User: The target is internal virion protein A from Gyeongsanvirus: MNGLPSEMNLLLGFRTSNRLYAVVWGEEIVAVFGIGGVPGVIGFPWMLASPSLSKIRKSFLRECREYVAGMLQEYRHLENYVWAKNEVHIQWLKWLGFEFEPAAPFGINDEPFHRFYRSM

The starting nanobody is: QVQLVESGGGLVQPGGSLRLSCAASGFTLRDRYSSWVRQAPGEGFEWVSSIYGKGHTSDGDSAKGRFTTSRDDAKNTLYLQMSNLQPEDTGVYYCATVEMVGGRPLDVSWGQGTQVTVSS

The predicted pose of the binder on its target:
């Protein structure tokens, strides 16, 4: 009874345009991901992951394709930015069917980021 | 409080041009993901174009090659320069902003819209 359910998004999901999910492996939360934005127009998927997520990488990515398909149906266009040095997440986003712009300075410290996107 | 006010719409002949403005008050546009969105009579919303960060723009299919989004940070105003307008561009044009924290979307604000009518 000490682990959080994979559905803890229920508490955070009461904010209207936002959905949030926790990825739990055993009793450990290994990632939190979600989406928000303007339904029917543009959505912004996001994720925070611990290194432990790599241990269930294939299972997680397969499940993510279903979530991305649902997100795309709801928002019609998805985009966000990923740090250019985060090679693991870049490969995951490519596996999920996102397209990428070349890296450019972005954010507070002008670190290189790629804009990634996918449209219906 | 937070307010977005669009202006610059009107009646124009096919092939014509218009420049829309969206004046923001109560917050700083530079800190928001800002989009132009349109709605034709009896249809859903369509993403037109967006600007974020230090002026990085992205365009929906309808805007590519014809519309240019820009932002004047000193005036806290978003612009949409439209050219080669056609009857299918007729509709109400809104600016919509998404507050972003660490890449995570929060609240959305909409303007009241400005009418663009393209007819001979």
């Amino acid at each position: 009874m000490n682990g959080l359910p994979s559905e803890m998004n229920l508490l955070l999901g009461f904010r209207t345009s936002n959905r949030l999910y926790a990825v739990v492996w055993g009793e450990e939360i290994v990632a939190v991901f979600g989406i928000g934005g303007v339904p029917g127009v543009i959505g912004f998927p996001w994720m925070l992951a611990s290194p432990s997520l790599s241990k269930i990488r294939k299972s997680f990515l397969r499940e993510c394709r279903e979530y991305v398909a649902g997100m795309l149906q709801e928002y019609r266009h998805l985009e966000n930015y990923v740090w250019a040095k985060n090679e693991v997440h870049i490969q995951w986003l490519k596996w999920l069917g996102f397209e990428f712009e070349p890296a450019a300075p972005f954010g507070i410290n002008d670190e290189p980021f790629h804009r990634f996107y996918r449209s219906m | 409080q937070v307010q977005l006010v669009e202006s610059g719409g009107g009646l124009v002949q096919p092939g014509g041009s218009l420049r829309l403005s969206c004046a923001a008050s109560g917050f700083t546009l530079r800190d928001r993901y800002s989009s132009w969105v349109r709605q034709a009579p009896g249809e859903g919303f369509e993403w037109v174009s967006s600007i974020y960060g230090k002026g990085h723009t992205s365009d929906g299919d309808s805007a590519k090659g014809r519309f240019t989004t820009s932002r004047d940070d000193a005036k806290n105003t978003l612009y949409l320069q439209m050219s080669n307008l056609q009857p299918e561009d007729t509709g109400v044009y809104y600016c919509a902003t998404v507050e972003m924290v660490g890449g995570r979307p929060l609240d959305v604000s909409w303007g009241q819209g400005t009418q663009v009518t393209v007819s001979s």

How does it sit?

Reply: All structures and outcomes here are model predictions, untested by experiment. Numbering runs sequentially along each chain.

The binder lies mainly across the target's strands. Its CDR3 covers target F44 and W46, while CDR2 meets target Y81, F106 and R115. In CDR1, Y33 touches target I42 and F44 and hydrogen-bonds to target E79. Framework residues rest against target V38, V41 and H77.

User: What about Y to V at position 33, G to N at position 53 and V to T at position 98?

Reply: This variant ranks better and becomes the working design. Binder V33 keeps only target F44, T98 in CDR3 also retains F44, and N53 in CDR2 makes no lasting contact. Binder Y52 takes over the hydrogen bond to target E79, while binder S58 loses its bond to target R115. No single change can be credited.

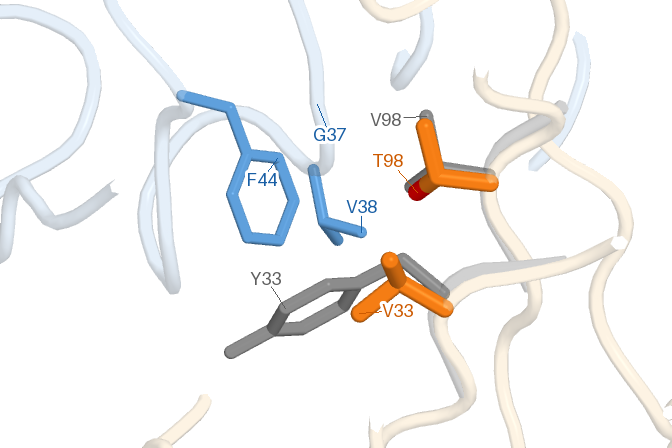
Y to V at position 33 and V to T at position 98 near target V38 and F44, with old side chains gray, new ones orange and target residues blue. In every panel, a dashed line is a polar contact in that particular model; only those that persist from model to model count as bonds in the text.

User: Next, P to I at position 105?

Reply: It ranks far worse. This CDR3 proline nestles against target G36, F44 and W46, its backbone bonded to target N18. With isoleucine there is no reliable placement, perhaps because proline's ring shapes the loop.

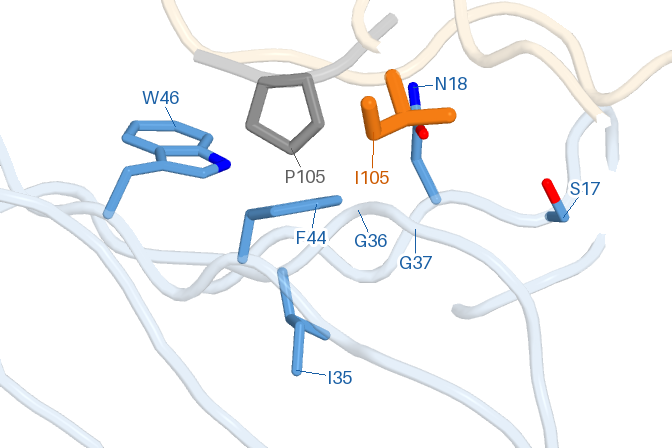
P to I at position 105, with target N18, G36, F44 and W46.

User: And Y to I at position 52, S to P at position 58 and G to Y at position 103?

Reply: Together they are predicted to diminish binding sharply. In the working design, CDR2's Y52 and S58 hydrogen-bond to target E79, and the G103 backbone in CDR3 to target N80. The variant cannot be placed confidently, and the changes' effects are inseparable.

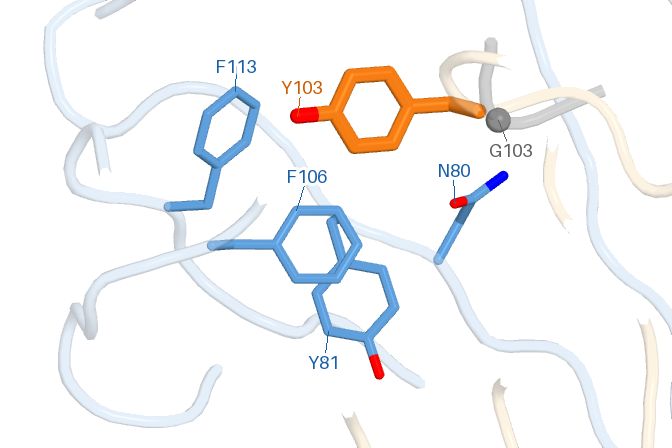
G to Y at position 103, with target N80, Y81 and F106.

User: Y to K at position 52, alone?

Reply: That underperforms badly in silico. The tyrosine lies against target F44, Y81 and F106 while bonding to E79. Lysine yields no convincing pose, suggesting that a charge complementary to E79 cannot replace the ring.

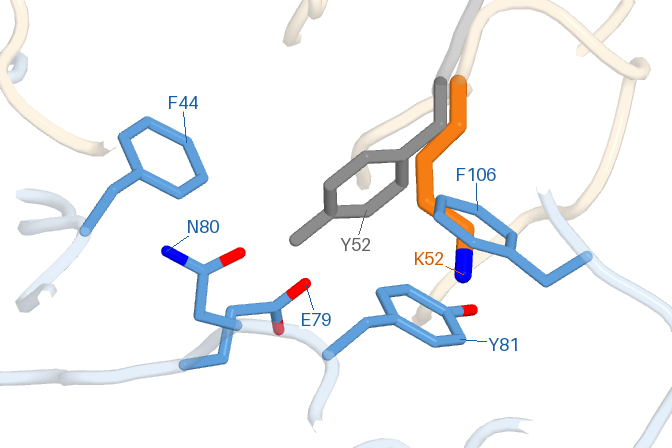
Y to K at position 52, overlaid on the earlier pose near target E79, Y81 and F106.

User: What does S to G at position 58 do?

Reply: It is predicted to be very harmful. Serine bonds to target E79 and leans on target R115; glycine loses the bond and only grazes R115. The small hydroxyl appears to matter, though added backbone flexibility could contribute.

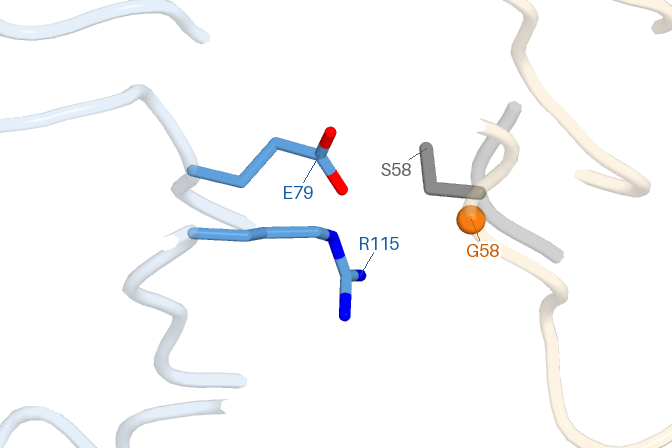
S to G at position 58, with target E79 and R115.

User: In CDR3, R to Q at position 104, P to L at position 105 and L to R at position 106?

Reply: The combination ranks far worse. The original stretch covers target W46 and makes backbone hydrogen bonds to target N18, but the variant finds no dependable pose. Losing the proline may explain this, although that change is not isolated.

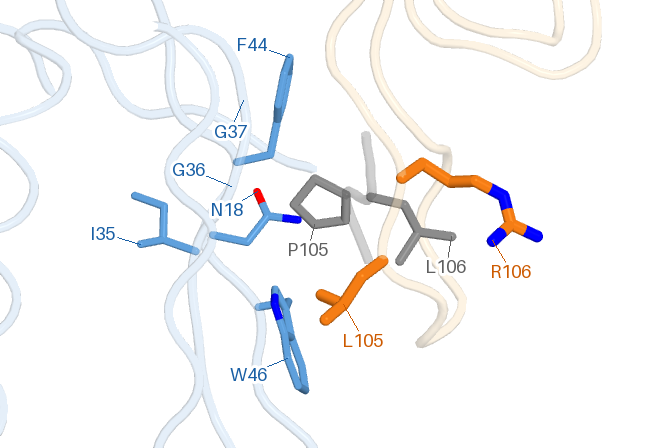
P to L at position 105 and L to R at position 106, overlaid on the earlier pose near target N18 and W46.

User: How about Y to H at position 52?

Reply: It is predicted to be harmless, with no gain, so tyrosine stays. Histidine loses target F44 but keeps the E79 bond and the Y81 and F106 contacts, and binder N53 now meets F106. A hydrogen-bonding ring seems sufficient.

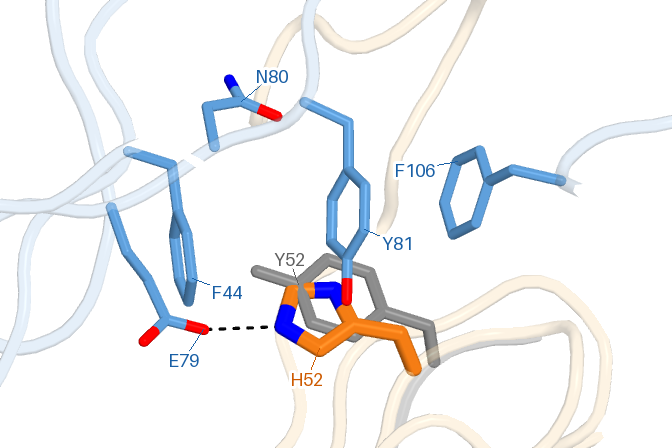
Y to H at position 52, with target F44, E79, Y81 and F106.

User: H to W at position 56, in CDR2?

Reply: This ranks worse. Histidine touches target F106 and hydrogen-bonds to the backbone of target P105. Tryptophan spreads over target Y81, A104, P105 and F106 without that bond, and the broader contact apparently fails to compensate.

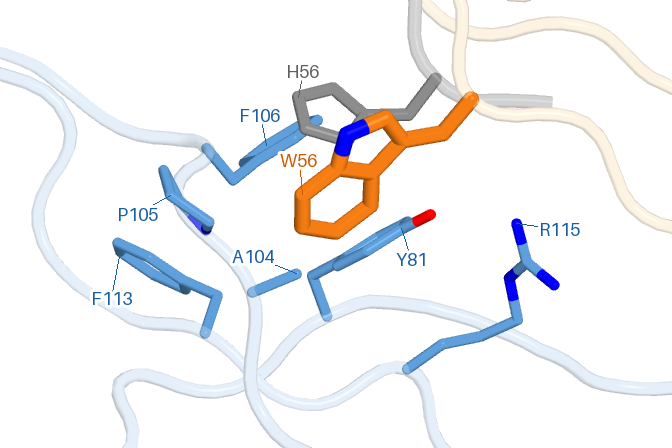
H to W at position 56, with target Y81, A104, P105 and F106.

User: And T to F at position 98?

Reply: It underperforms in silico. Threonine touches target F44, and phenylalanine adds target G37, V38 and I42. However, binder P105 loses target N18 and W46, and binder V108 loses target G37, as though the ring displaces the rest of CDR3.

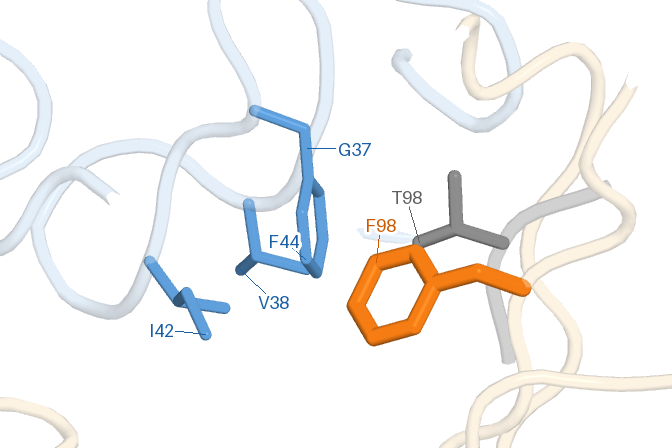
T to F at position 98, with target G37, V38, I42 and F44.

User: S to R at position 35, in CDR1?

Reply: It is predicted to diminish binding greatly. Serine just brushes target I42, and arginine leaves no trustworthy pose. A long, charged side chain probably cannot fit beside this hydrophobic patch.

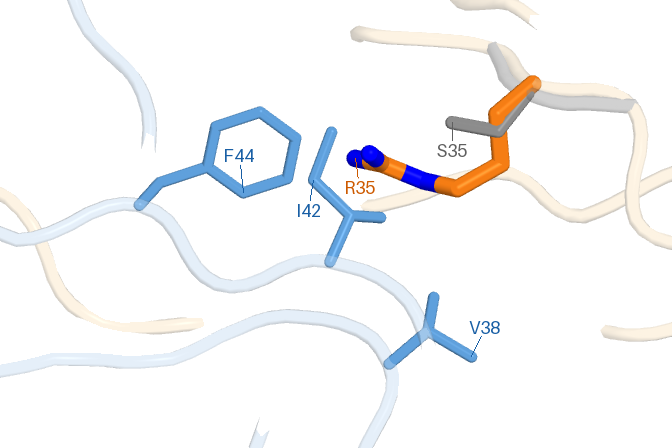
S to R at position 35, overlaid on the earlier pose near target V38, I42 and F44.

User: What about H to N at position 56?

Reply: This is predicted to boost binding and joins the working design. Asparagine keeps the bond to the target P105 backbone and the F106 contact, and adds target Y81. Its compact amide may fit more neatly while preserving the bond.

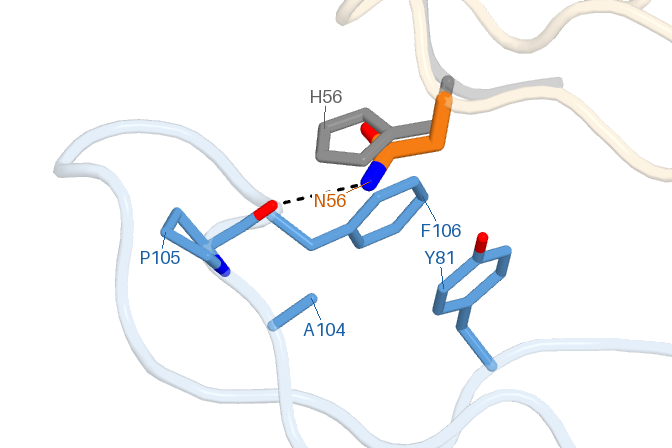
H to N at position 56, with target Y81, P105 and F106.

User: Y to R at position 52?

Reply: It ranks far worse. Tyrosine's fit against target E79, Y81 and F106 gives way to an uncertain placement. As with lysine, a flexible cation seems a poor substitute for an aromatic ring.

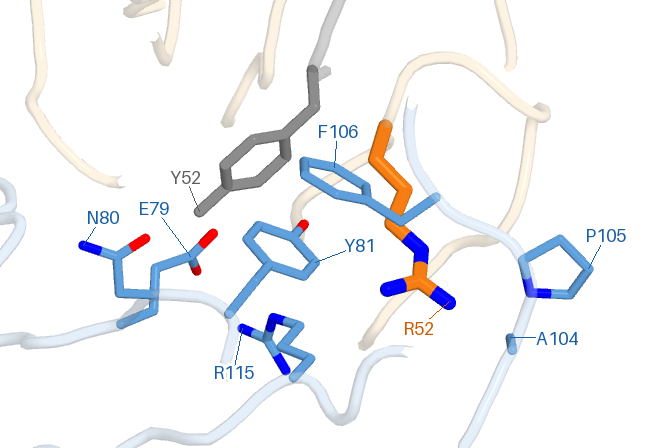
Y to R at position 52, with target E79, Y81 and F106.

User: Then N to R at position 56?

Reply: That is predicted to be harmful. Arginine keeps target Y81 and forms a salt bridge with target E101, but gives up F106 and the P105 backbone bond. As with tryptophan, losing that bond may outweigh the new contact.

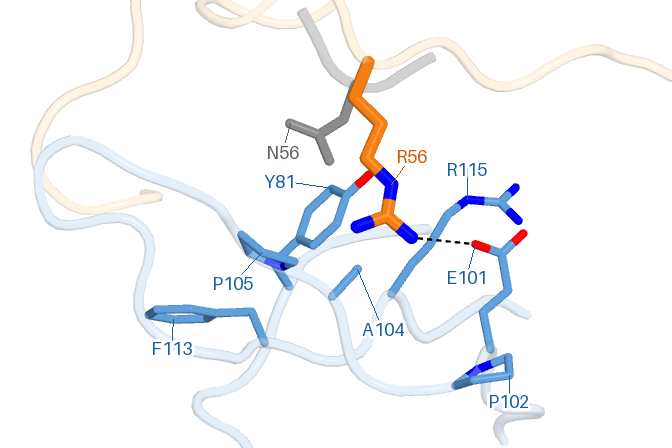
N to R at position 56, with target Y81, E101 and P105.

User: R to K at position 104?

Reply: It ranks about the same and is not kept. Both long side chains lie against target W46. Lysine also reaches target L48, and binder K54 meets target F106, without evident benefit.

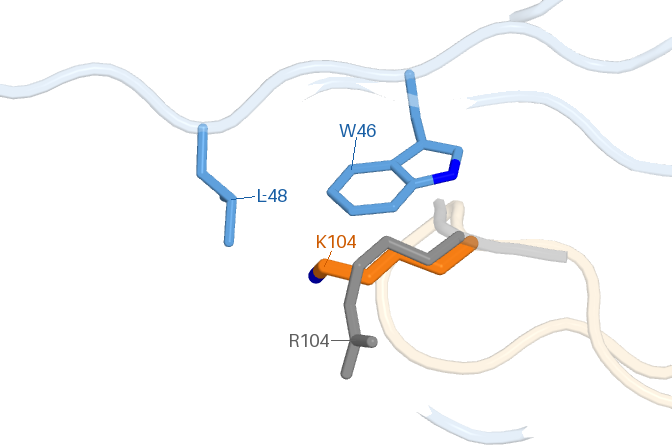
R to K at position 104, with target W46 and L48.

User: How about Y to L at position 52, S to V at position 58 and M to V at position 100?

Reply: The variant underperforms heavily in silico. The binder adopts a different pose, with L52 against target I29, V58 scarcely reaching it, and CDR3's V100 lacking methionine's contact with target F44. Removing both hydroxyls that bond to target E79 is a plausible cause, but the changes are confounded.

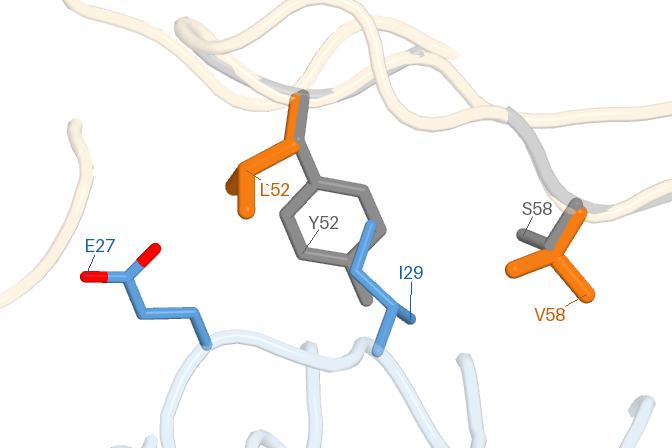
Y to L at position 52 and S to V at position 58 near target E27 and I29, with the old binder overlaid on the new pose.

User: V to M at position 108, in CDR3?

Reply: It is predicted to be neutral, so valine stays. Contact shifts from target G37 to target V38, apparently an even trade of nonpolar packing.

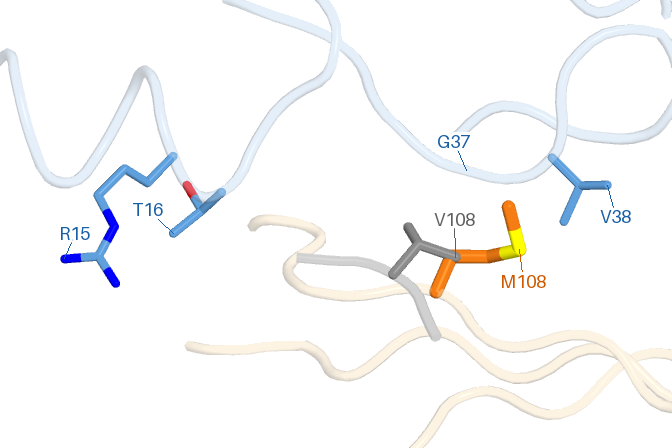
V to M at position 108, with target G37 and V38.

User: And N to Y at position 53?

Reply: The ranking hardly moves, and asparagine remains. It skims target F106, while tyrosine skims target G107 and I108, with binder K54 gaining F106. This position looks peripheral.

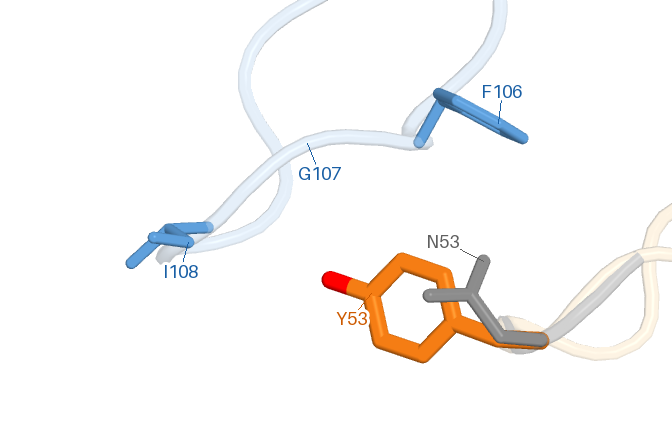
N to Y at position 53, with target F106, G107 and I108.

User: V to T at position 108?

Reply: It outperforms the working design in silico and is carried forward. Threonine keeps valine's contact with target G37 and adds a hydrogen bond to its backbone. The two side chains are similarly shaped, so the hydroxyl likely explains the gain.

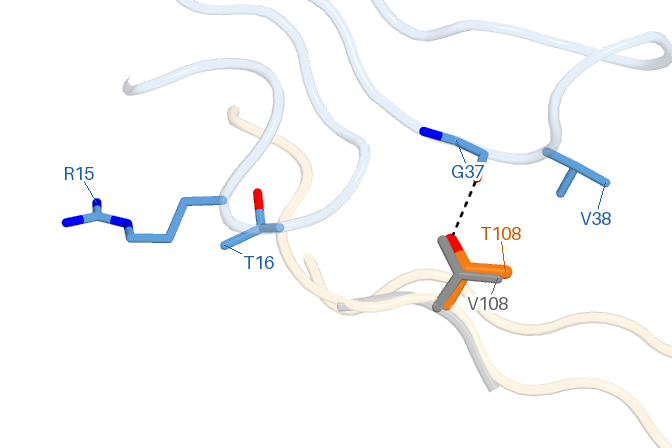
V to T at position 108, with target G37 and V38.

User: What about G to F at position 103?

Reply: It ranks about level, so glycine stays. The backbone bond to target N80 persists and the ring reaches target Y81, F106 and F113. Binder N56 loses Y81 and binder M100 loses target F44, possibly cancelling the benefit.

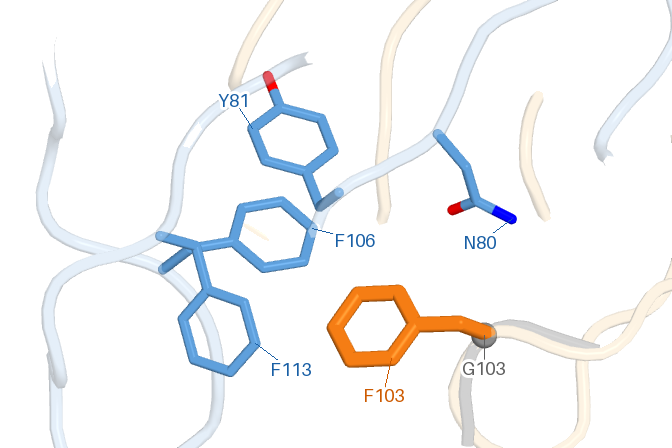
G to F at position 103, with target N80, Y81, F106 and F113.

User: Which design is best overall?

Reply: The one carrying V33, N53, N56, T98 and T108 ranks far better than the start and has a confidently predicted interface: QVQLVESGGGLVQPGGSLRLSCAASGFTLRDRVSSWVRQAPGEGFEWVSSIYNKGNTSDGDSAKGRFTTSRDDAKNTLYLQMSNLQPEDTGVYYCATTEMVGGRPLDTSWGQGTQVTVSS

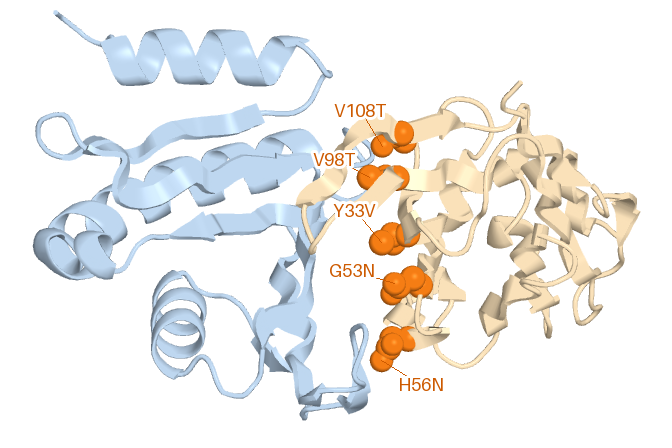
The final complex, with the target pale blue, the binder pale orange and side chains differing from the start as orange spheres.

User: What does this target want from a binder?

Reply: The predictions favor well-placed hydrogen bonds amid aromatic packing. In CDR2, that means a hydrogen-bonding ring, tyrosine or histidine, at 52 and serine at 58, both engaging target E79, plus asparagine at 56 for the target P105 backbone.

In CDR3, they favor proline at 105 against target F44 and W46, arginine or lysine at 104 along W46, and threonine at 108 for the target G37 backbone. Hydrophobic framework residues cover target V38 and V41.

They disfavor lysine or arginine at binder position 52, arginine at 35, glycine at 58 and bulky side chains at 56 or 98, where new contacts come at the expense of existing hydrogen bonds.